# Nanobody design review: a Bacillaceae site-specific integrase

The target is a site-specific integrase from Bacillaceae, possibly a single domain of the protein.

Target sequence: MISSKKYWQSTHETIPAQTKMILNEYLLSLKMENKAVATIIKYRWILEKFLSECTTPLEKLTSNDVRRWLDEFSARRKPKTVDLVLATLSSFFYFCLDEEYMETTVMKKRWKPKIPQALPKYLDEFEYVRVKRTAE

The binder is a 119-residue nanobody, numbered sequentially rather than by an antibody scheme.

Starting sequence: QVQLVESGGGLVQAGGSLRLSCTASGRTSDIFFYAWFRQAPGKEREFLATVEVDSDDTYYMDSVKGRFTISRDKGKNTVYLQMDSLKPEDTAVYYCTADIATRIDEEYWGQGTQVTVSS

Predicted structure:
Amino acid sequence: MISSKKYWQSTHETIPAQTKMILNEYLLSLKMENKAVATIIKYRWILEKFLSECTTPLEKLTSNDVRRWLDEFSARRKPKTVDLVLATLSSFFYFCLDEEYMETTVMKKRWKPKIPQALPKYLDEFEYVRVKRTAE
Amino acid sequence: QVQLVESGGGLVQAGGSLRLSCTASGRTSDIFFYAWFRQAPGKEREFLATVEVDSDDTYYMDSVKGRFTISRDKGKNTVYLQMDSLKPEDTAVYYCTADIATRIDEEYWGQGTQVTVSS
């Protein structure tokens, strides 16, 4: 009963048990970083959709698996939604690499929009986020 | 900015039904999903359900699955929470939220509507 009320804990029935445990470890890490409630719910929703529709174990997951899911997911969605999903998947897979649940990255930089080099806003945001994480 | 106004709360007997509404205004075109939460006095906010705007895909927590239904009226920028088979433990302030497909730490909440379920 108490565990079913935790917004940072997935009980999604379709997600394989081992994968769901890793997802819940990730969501708890966001909670421990004091991320906003809506941010954690948004990331949980995205990851539950991905992991329930792509049930390949994380240790066997490939870039082609992720790309195929992304192509289907994006077909009728706004570019901003797709960019959010890419950021969310990247954050989760980085966590999986850092915790050694995965041995290689499955995300490709070419999936993100190109940004003019004169003022690379995306690079500033990614650099800032990476610095905050490592400082922990 | 997005403003959210909840309505439809009230007093109902156990086993009864209520339908909550949440109307969004402002920059609504970038909304990724709507969600419903509730909070009883002295307890943490509890996530209940979401609907994703582009697909109308829905998700429910086990505590409300089968009893609560989230839906949308696209023409009115309104999201609903139909609550059936209400129990005294459903007594809480109910909040609707909107998430924008832009910034991770940006969230919008309504002021809430009280639901009281009497035995």

The site spans helices and neighboring loops, where the target's hydrophobic Val37, Ile41, Trp45, Ile46 and Leu84 lie among basic residues, including Lys42, Lys49, Arg77, Lys78 and Lys80. All structures and binding effects described here are computed predictions, not measurements. Each step alters the reference, meaning the best binder so far.

## Step 1: Isoleucine 100 to leucine

Once isoleucine 100 is changed to leucine, the binder is predicted to grip the target more tightly than the starting design does. Either residue at this CDR3 position hydrogen-bonds to target Lys42 through its backbone, so the contacts do not explain the gain. Leu100 is kept.

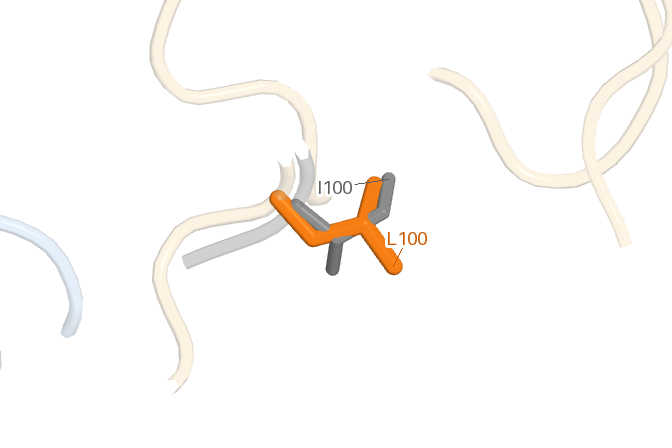
Isoleucine 100 to leucine, with the old binder overlaid on the new pose, the old side chain gray and the new orange; target residues, blue in other close-ups, are too distant to appear. Here and below, any dashes link polar atoms that lie close in one sampled model; the text goes by what most predictions agree on, which may be fewer bonds.

## Step 2: Serine 55 to isoleucine

With serine 55 changed to isoleucine in CDR2, the modelled complex appears more stable than the reference. Serine hydrogen-bonds to target Arg77, whereas isoleucine rests against Arg76 and Arg77. Arginine has a hydrocarbon stem, and covering it plausibly outweighs the lost bond and some packing lost elsewhere. Ile55 is kept.

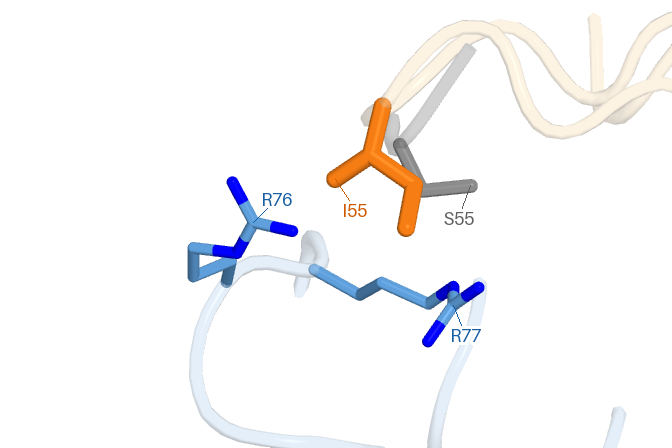
Serine 55 to isoleucine, beside target Arg76 and Arg77.

## Step 3: Positions 54, 99 and 103

Aspartate 54 to glutamate, aspartate 99 to asparagine and arginine 103 to proline, against the reference: the predicted advantage goes to the reference. In CDR2, the longer Glu54 gains a salt bridge to target Arg77 but gives up aspartate's hydrogen bond to the Lys78 backbone. In CDR3, Asn99 still meets target Ala38 and Lys42, while Pro103 loses arginine's contact with target Ala87. No single replacement can be blamed, and none is kept.

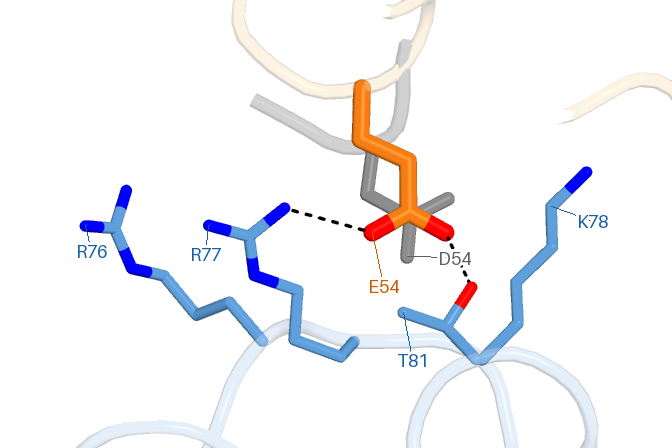
Aspartate 54 to glutamate, with target Arg76, Arg77, Lys78 and Thr81.

## Step 4: Positions 99 and 100

Changing aspartate 99 to glycine and leucine 100 to methionine is expected to benefit binding. Aspartate lies against target Ala38 and Lys42, whereas glycine only grazes Ala38. Met100 preserves the backbone hydrogen bond to target Lys42. The contacts do not account for the gain, though glycine may let CDR3 settle differently. Both replacements enter the reference.

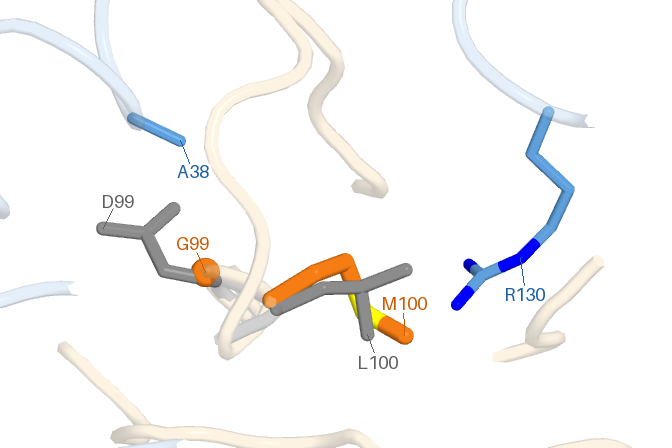
Aspartate 99 to glycine and leucine 100 to methionine, with the old binder overlaid on the new pose near target Ala38 and Arg130.

## Step 5: Aspartate 57 to phenylalanine

For aspartate 57 to phenylalanine, the computed verdict is strongly unfavorable. This CDR2 position still touches target Trp45, but its salt bridges to Lys49 and Arg77 disappear and the binder shifts. The basic patch seems to need a negative charge, which a ring cannot supply. Asp57 stays.

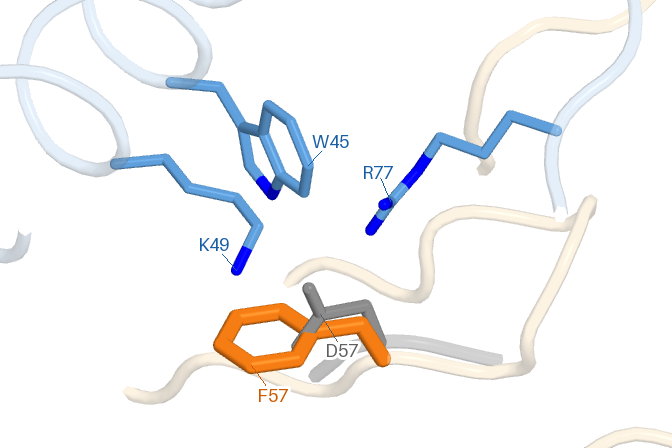
Aspartate 57 to phenylalanine, with target Trp45, Lys49 and Arg77.

## Step 6: Aspartate 54 to histidine

When aspartate 54 is changed to histidine, predicted binding is greatly weakened. Aspartate fits against target Arg77 and Lys78, hydrogen-bonding to the Lys78 backbone and Thr81. The variant cannot be placed reliably, so its contacts are unknown; a bulkier, non-acidic residue may fit poorly here. The reference stands.

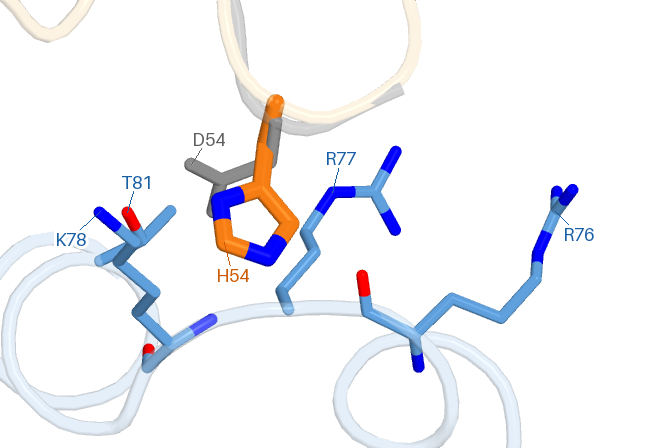
Aspartate 54 to histidine, with target Arg76, Arg77, Lys78 and Thr81.

## Step 7: Aspartate 105 to tryptophan

Once aspartate 105 is changed to tryptophan, the binder is predicted to hold the target far more loosely. The CDR3 aspartate touches target Lys35 and hydrogen-bonds to Thr39 and the Ala36 backbone. Tryptophan instead lies against target Thr39, Lys42 and Tyr43, while binder Phe33, Phe37 and Phe47 lose some packing. Bulk seems a poor substitute for these polar bonds, and Asp105 stays.

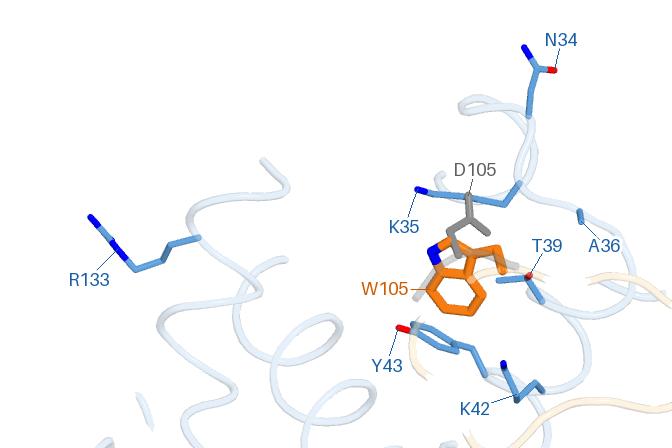
Aspartate 105 to tryptophan, among target residues including Lys35, Ala36, Thr39, Lys42 and Tyr43.

## Step 8: Threonine 102 to valine

With threonine 102 changed to valine in CDR3, the modelled complex appears less stable than the reference. A methyl replaces the hydroxyl, but the backbone hydrogen bond to target Lys42 persists, leaving the loss unexplained. Thr102 stays.

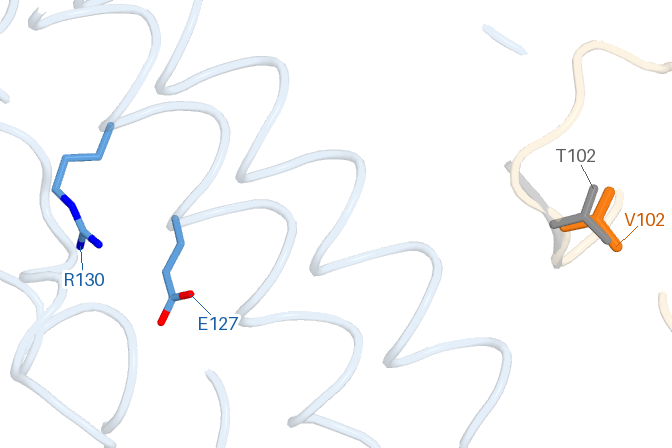
Threonine 102 to valine, near target Glu127 and Arg130.

## Step 9: Positions 57 and 103

Aspartate 57 to tryptophan with arginine 103 to serine, against the reference: a large predicted advantage to the reference. Trp57 meets target Trp45 but cannot form salt bridges to Lys49 and Arg77. Position 103 trades contact with target Ala87 for a backbone hydrogen bond to Lys42, and the binder moves. The resemblance to step 5 suggests the missing acid matters, although serine may contribute. Neither is kept.

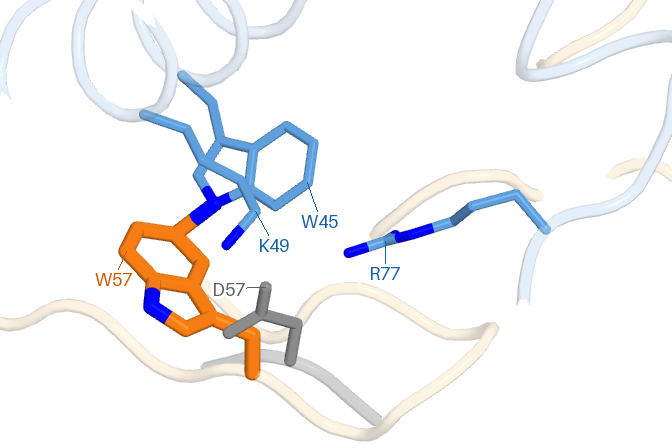
Aspartate 57 to tryptophan, with target Trp45, Lys49 and Arg77.

## Step 10: Positions 104 and 105

Changing isoleucine 104 to serine and aspartate 105 to glutamate is expected to be detrimental to binding. CDR3 position 104 only skims the target in either form. Glu105 retains the bond to the target's Ala36 backbone and adds a salt bridge to Lys35, but loses the hydrogen bond to Thr39. Reach may matter as well as charge, though the replacements are not separated. Both are dropped.

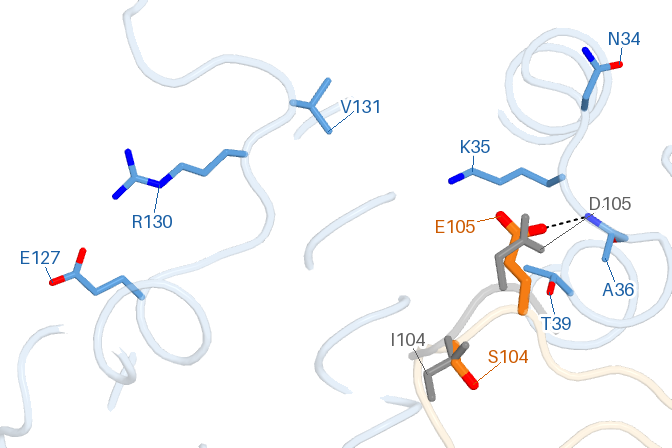
Isoleucine 104 to serine and aspartate 105 to glutamate, among target residues including Lys35, Ala36, Thr39 and Glu127.

## Step 11: Phenylalanine 32 to tyrosine

For phenylalanine 32 to tyrosine in CDR1, the computed call is unfavorable. Either ring nestles among target Lys42, Trp45, Ile46, Thr81 and Leu84, and tyrosine adds a hydrogen bond to Trp45. However, binder Asp57 loses its salt bridge to target Arg77, and binder Phe33 and Phe47 lose some packing. Accommodating the hydroxyl may disturb the surrounding interface. Phe32 stays.

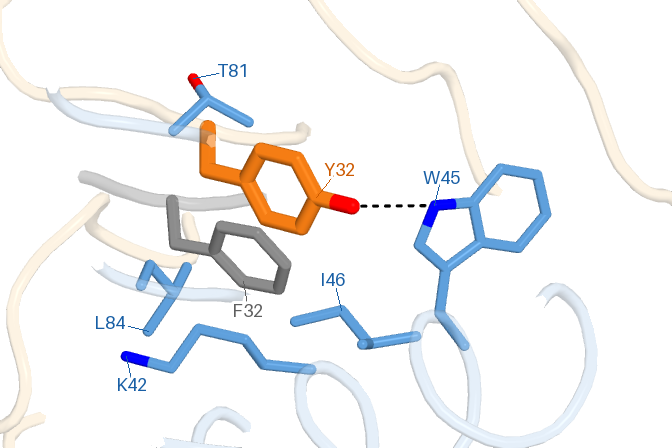
Phenylalanine 32 to tyrosine, with target Lys42, Trp45, Ile46, Thr81 and Leu84.

## Step 12: Positions 55, 99 and 106

When isoleucine 55 to leucine, glycine 99 to leucine and glutamate 106 to isoleucine are introduced together, predicted binding is much weakened. Leu55 still covers target Arg76 and Arg77, Leu99 adds packing against target Ala38 and Lys42, and CDR3 position 106 remains peripheral. Elsewhere, binder Asp54 loses its hydrogen bond to target Thr81, and binder Arg103 approaches the similarly charged target Lys112. These indirect effects may be costly, but cannot be assigned to one replacement. The reference stands.

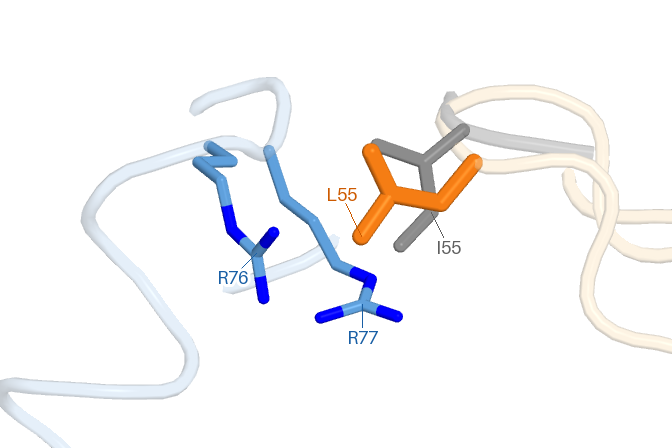
Isoleucine 55 to leucine, beside target Arg76 and Arg77.

## Step 13: Positions 33, 52 and 106

Once phenylalanine 33 is changed to leucine, glutamate 52 to glutamine and glutamate 106 to aspartate, the binder is predicted to grip more tightly. In CDR1, Leu33 preserves the ring's contacts with target Ile41, Lys42 and Trp45. In CDR2, Gln52 stays against target Trp45 and replaces a salt bridge to Arg77 with a hydrogen bond. Position 106 remains marginal, while binder Asp54 gains packing against target Thr81. A subtly better fit is plausible, but its source is unresolved. All three are kept.

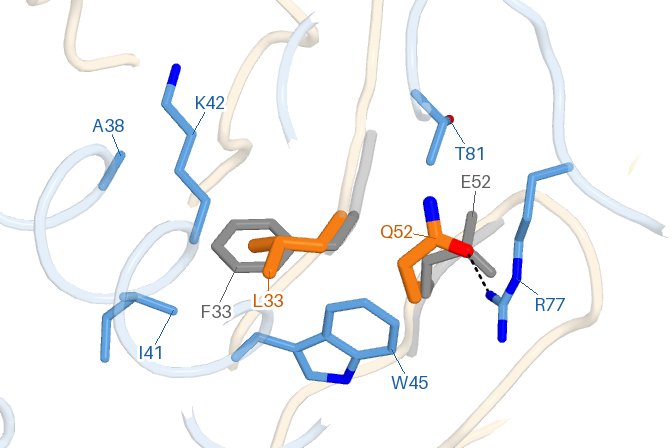
Phenylalanine 33 to leucine and glutamate 52 to glutamine, among target residues including Ile41, Lys42, Trp45 and Arg77.

## Step 14: Positions 29, 54 and 105

Carrying serine 29 to tryptophan, aspartate 54 to glutamine and aspartate 105 to histidine, the modelled complex appears far less stable. CDR1 position 29 merely brushes target Lys80 instead of Lys78. Gln54 still bonds to target Thr81 but releases the Lys78 backbone, and His105 loses the bonds to target Ala36 and Thr39. Removing the aspartates probably does the damage, in unknown shares. None is kept.

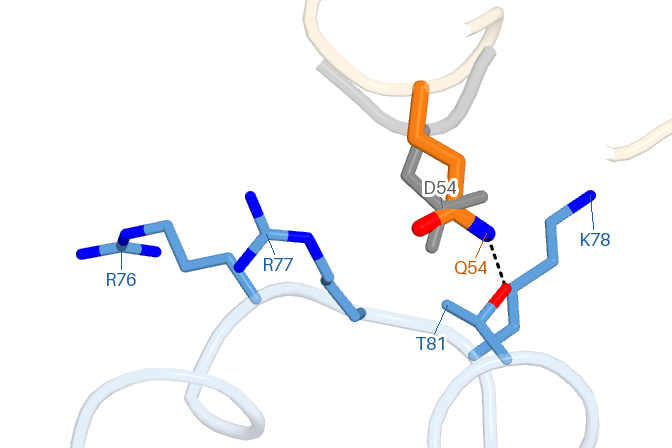
Aspartate 54 to glutamine, with target Arg76, Arg77, Lys78 and Thr81.

## Step 15: Aspartate 54 to methionine

Aspartate 54 to methionine, against the reference: the prediction favors the reference by a wide margin. Methionine loses the hydrogen bonds to target Lys78 and Thr81 and scarcely reaches the latter. The binder shifts, shedding contacts made by its framework Phe37 and Glu46, which suggests that aspartate helps position the whole nanobody. Asp54 stays.

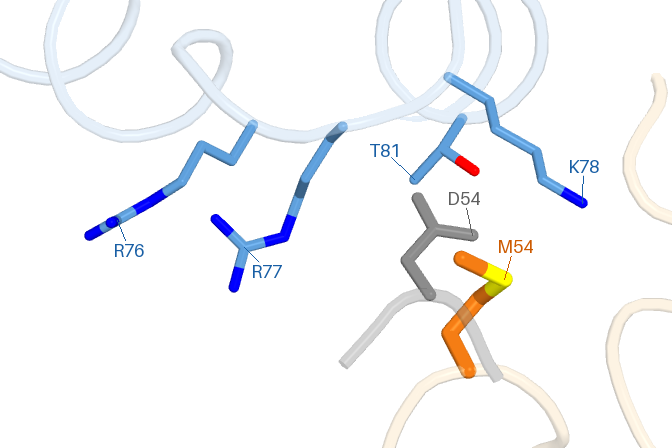
Aspartate 54 to methionine, with target Arg76, Arg77, Lys78 and Thr81.

## Step 16: Positions 33 and 54

Changing leucine 33 to valine and aspartate 54 to asparagine is expected to harm binding severely. The binder docks differently, with Val33 keeping target Ile41 but exchanging Lys42 and Trp45 for Ala38. Asn54 leaves aspartate's partners and only grazes target Trp45 and Glu125. Asparagine is close to aspartate in size, so charge may matter, but the shorter valine could also be responsible. Neither is kept.

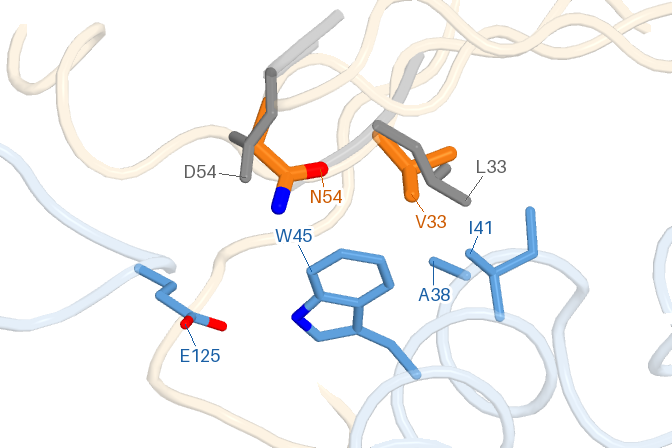
Leucine 33 to valine and aspartate 54 to asparagine, with the old binder overlaid on the new pose near target Ala38, Ile41, Trp45 and Glu125.

## What the predictions favor

The best design comes from step 13, with a confidently modelled interface and far better predicted binding than the start. It carries Leu33, Gln52, Ile55, Gly99, Met100 and Asp106.

Final sequence: QVQLVESGGGLVQAGGSLRLSCTASGRTSDIFLYAWFRQAPGKEREFLATVQVDIDDTYYMDSVKGRFTISRDKGKNTVYLQMDSLKPEDTAVYYCTAGMATRIDDEYWGQGTQVTVSS

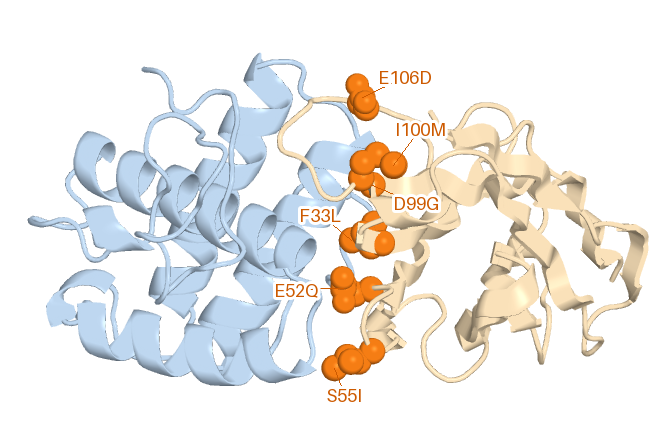
The final complex, with the target pale blue, the binder pale orange and side chains that differ from the start as orange spheres.

The predictions favor short acids at binder positions 54, 57 and 105. Asp54 bonds to the target's Lys78 backbone and Thr81, Asp57 pairs with target Lys49 and Arg77, and Asp105 bonds to the target's Ala36 backbone and Thr39. Every variant altering these fares worse, including combinations that preserve the charge with glutamate.

Around them, the models favor nonpolar packing: Phe32 in the target pocket lined by Trp45, Ile46 and Leu84, Leu33 over target Ile41 and Trp45, and Ile55 along target Arg76 and Arg77. Gln52, Gly99, Met100 and Asp106, like Leu33, are supported only in combination. Framework Phe37, Phe47 and Trp109 cover the target's Val37 and Ile41 patch, but remain untested.

The predictions argue against bulky or uncharged substitutes for the anchoring aspartates, tyrosine at 32 and valine at 102. They also discourage pursuing a new hydrogen bond or salt bridge at the expense of existing ones.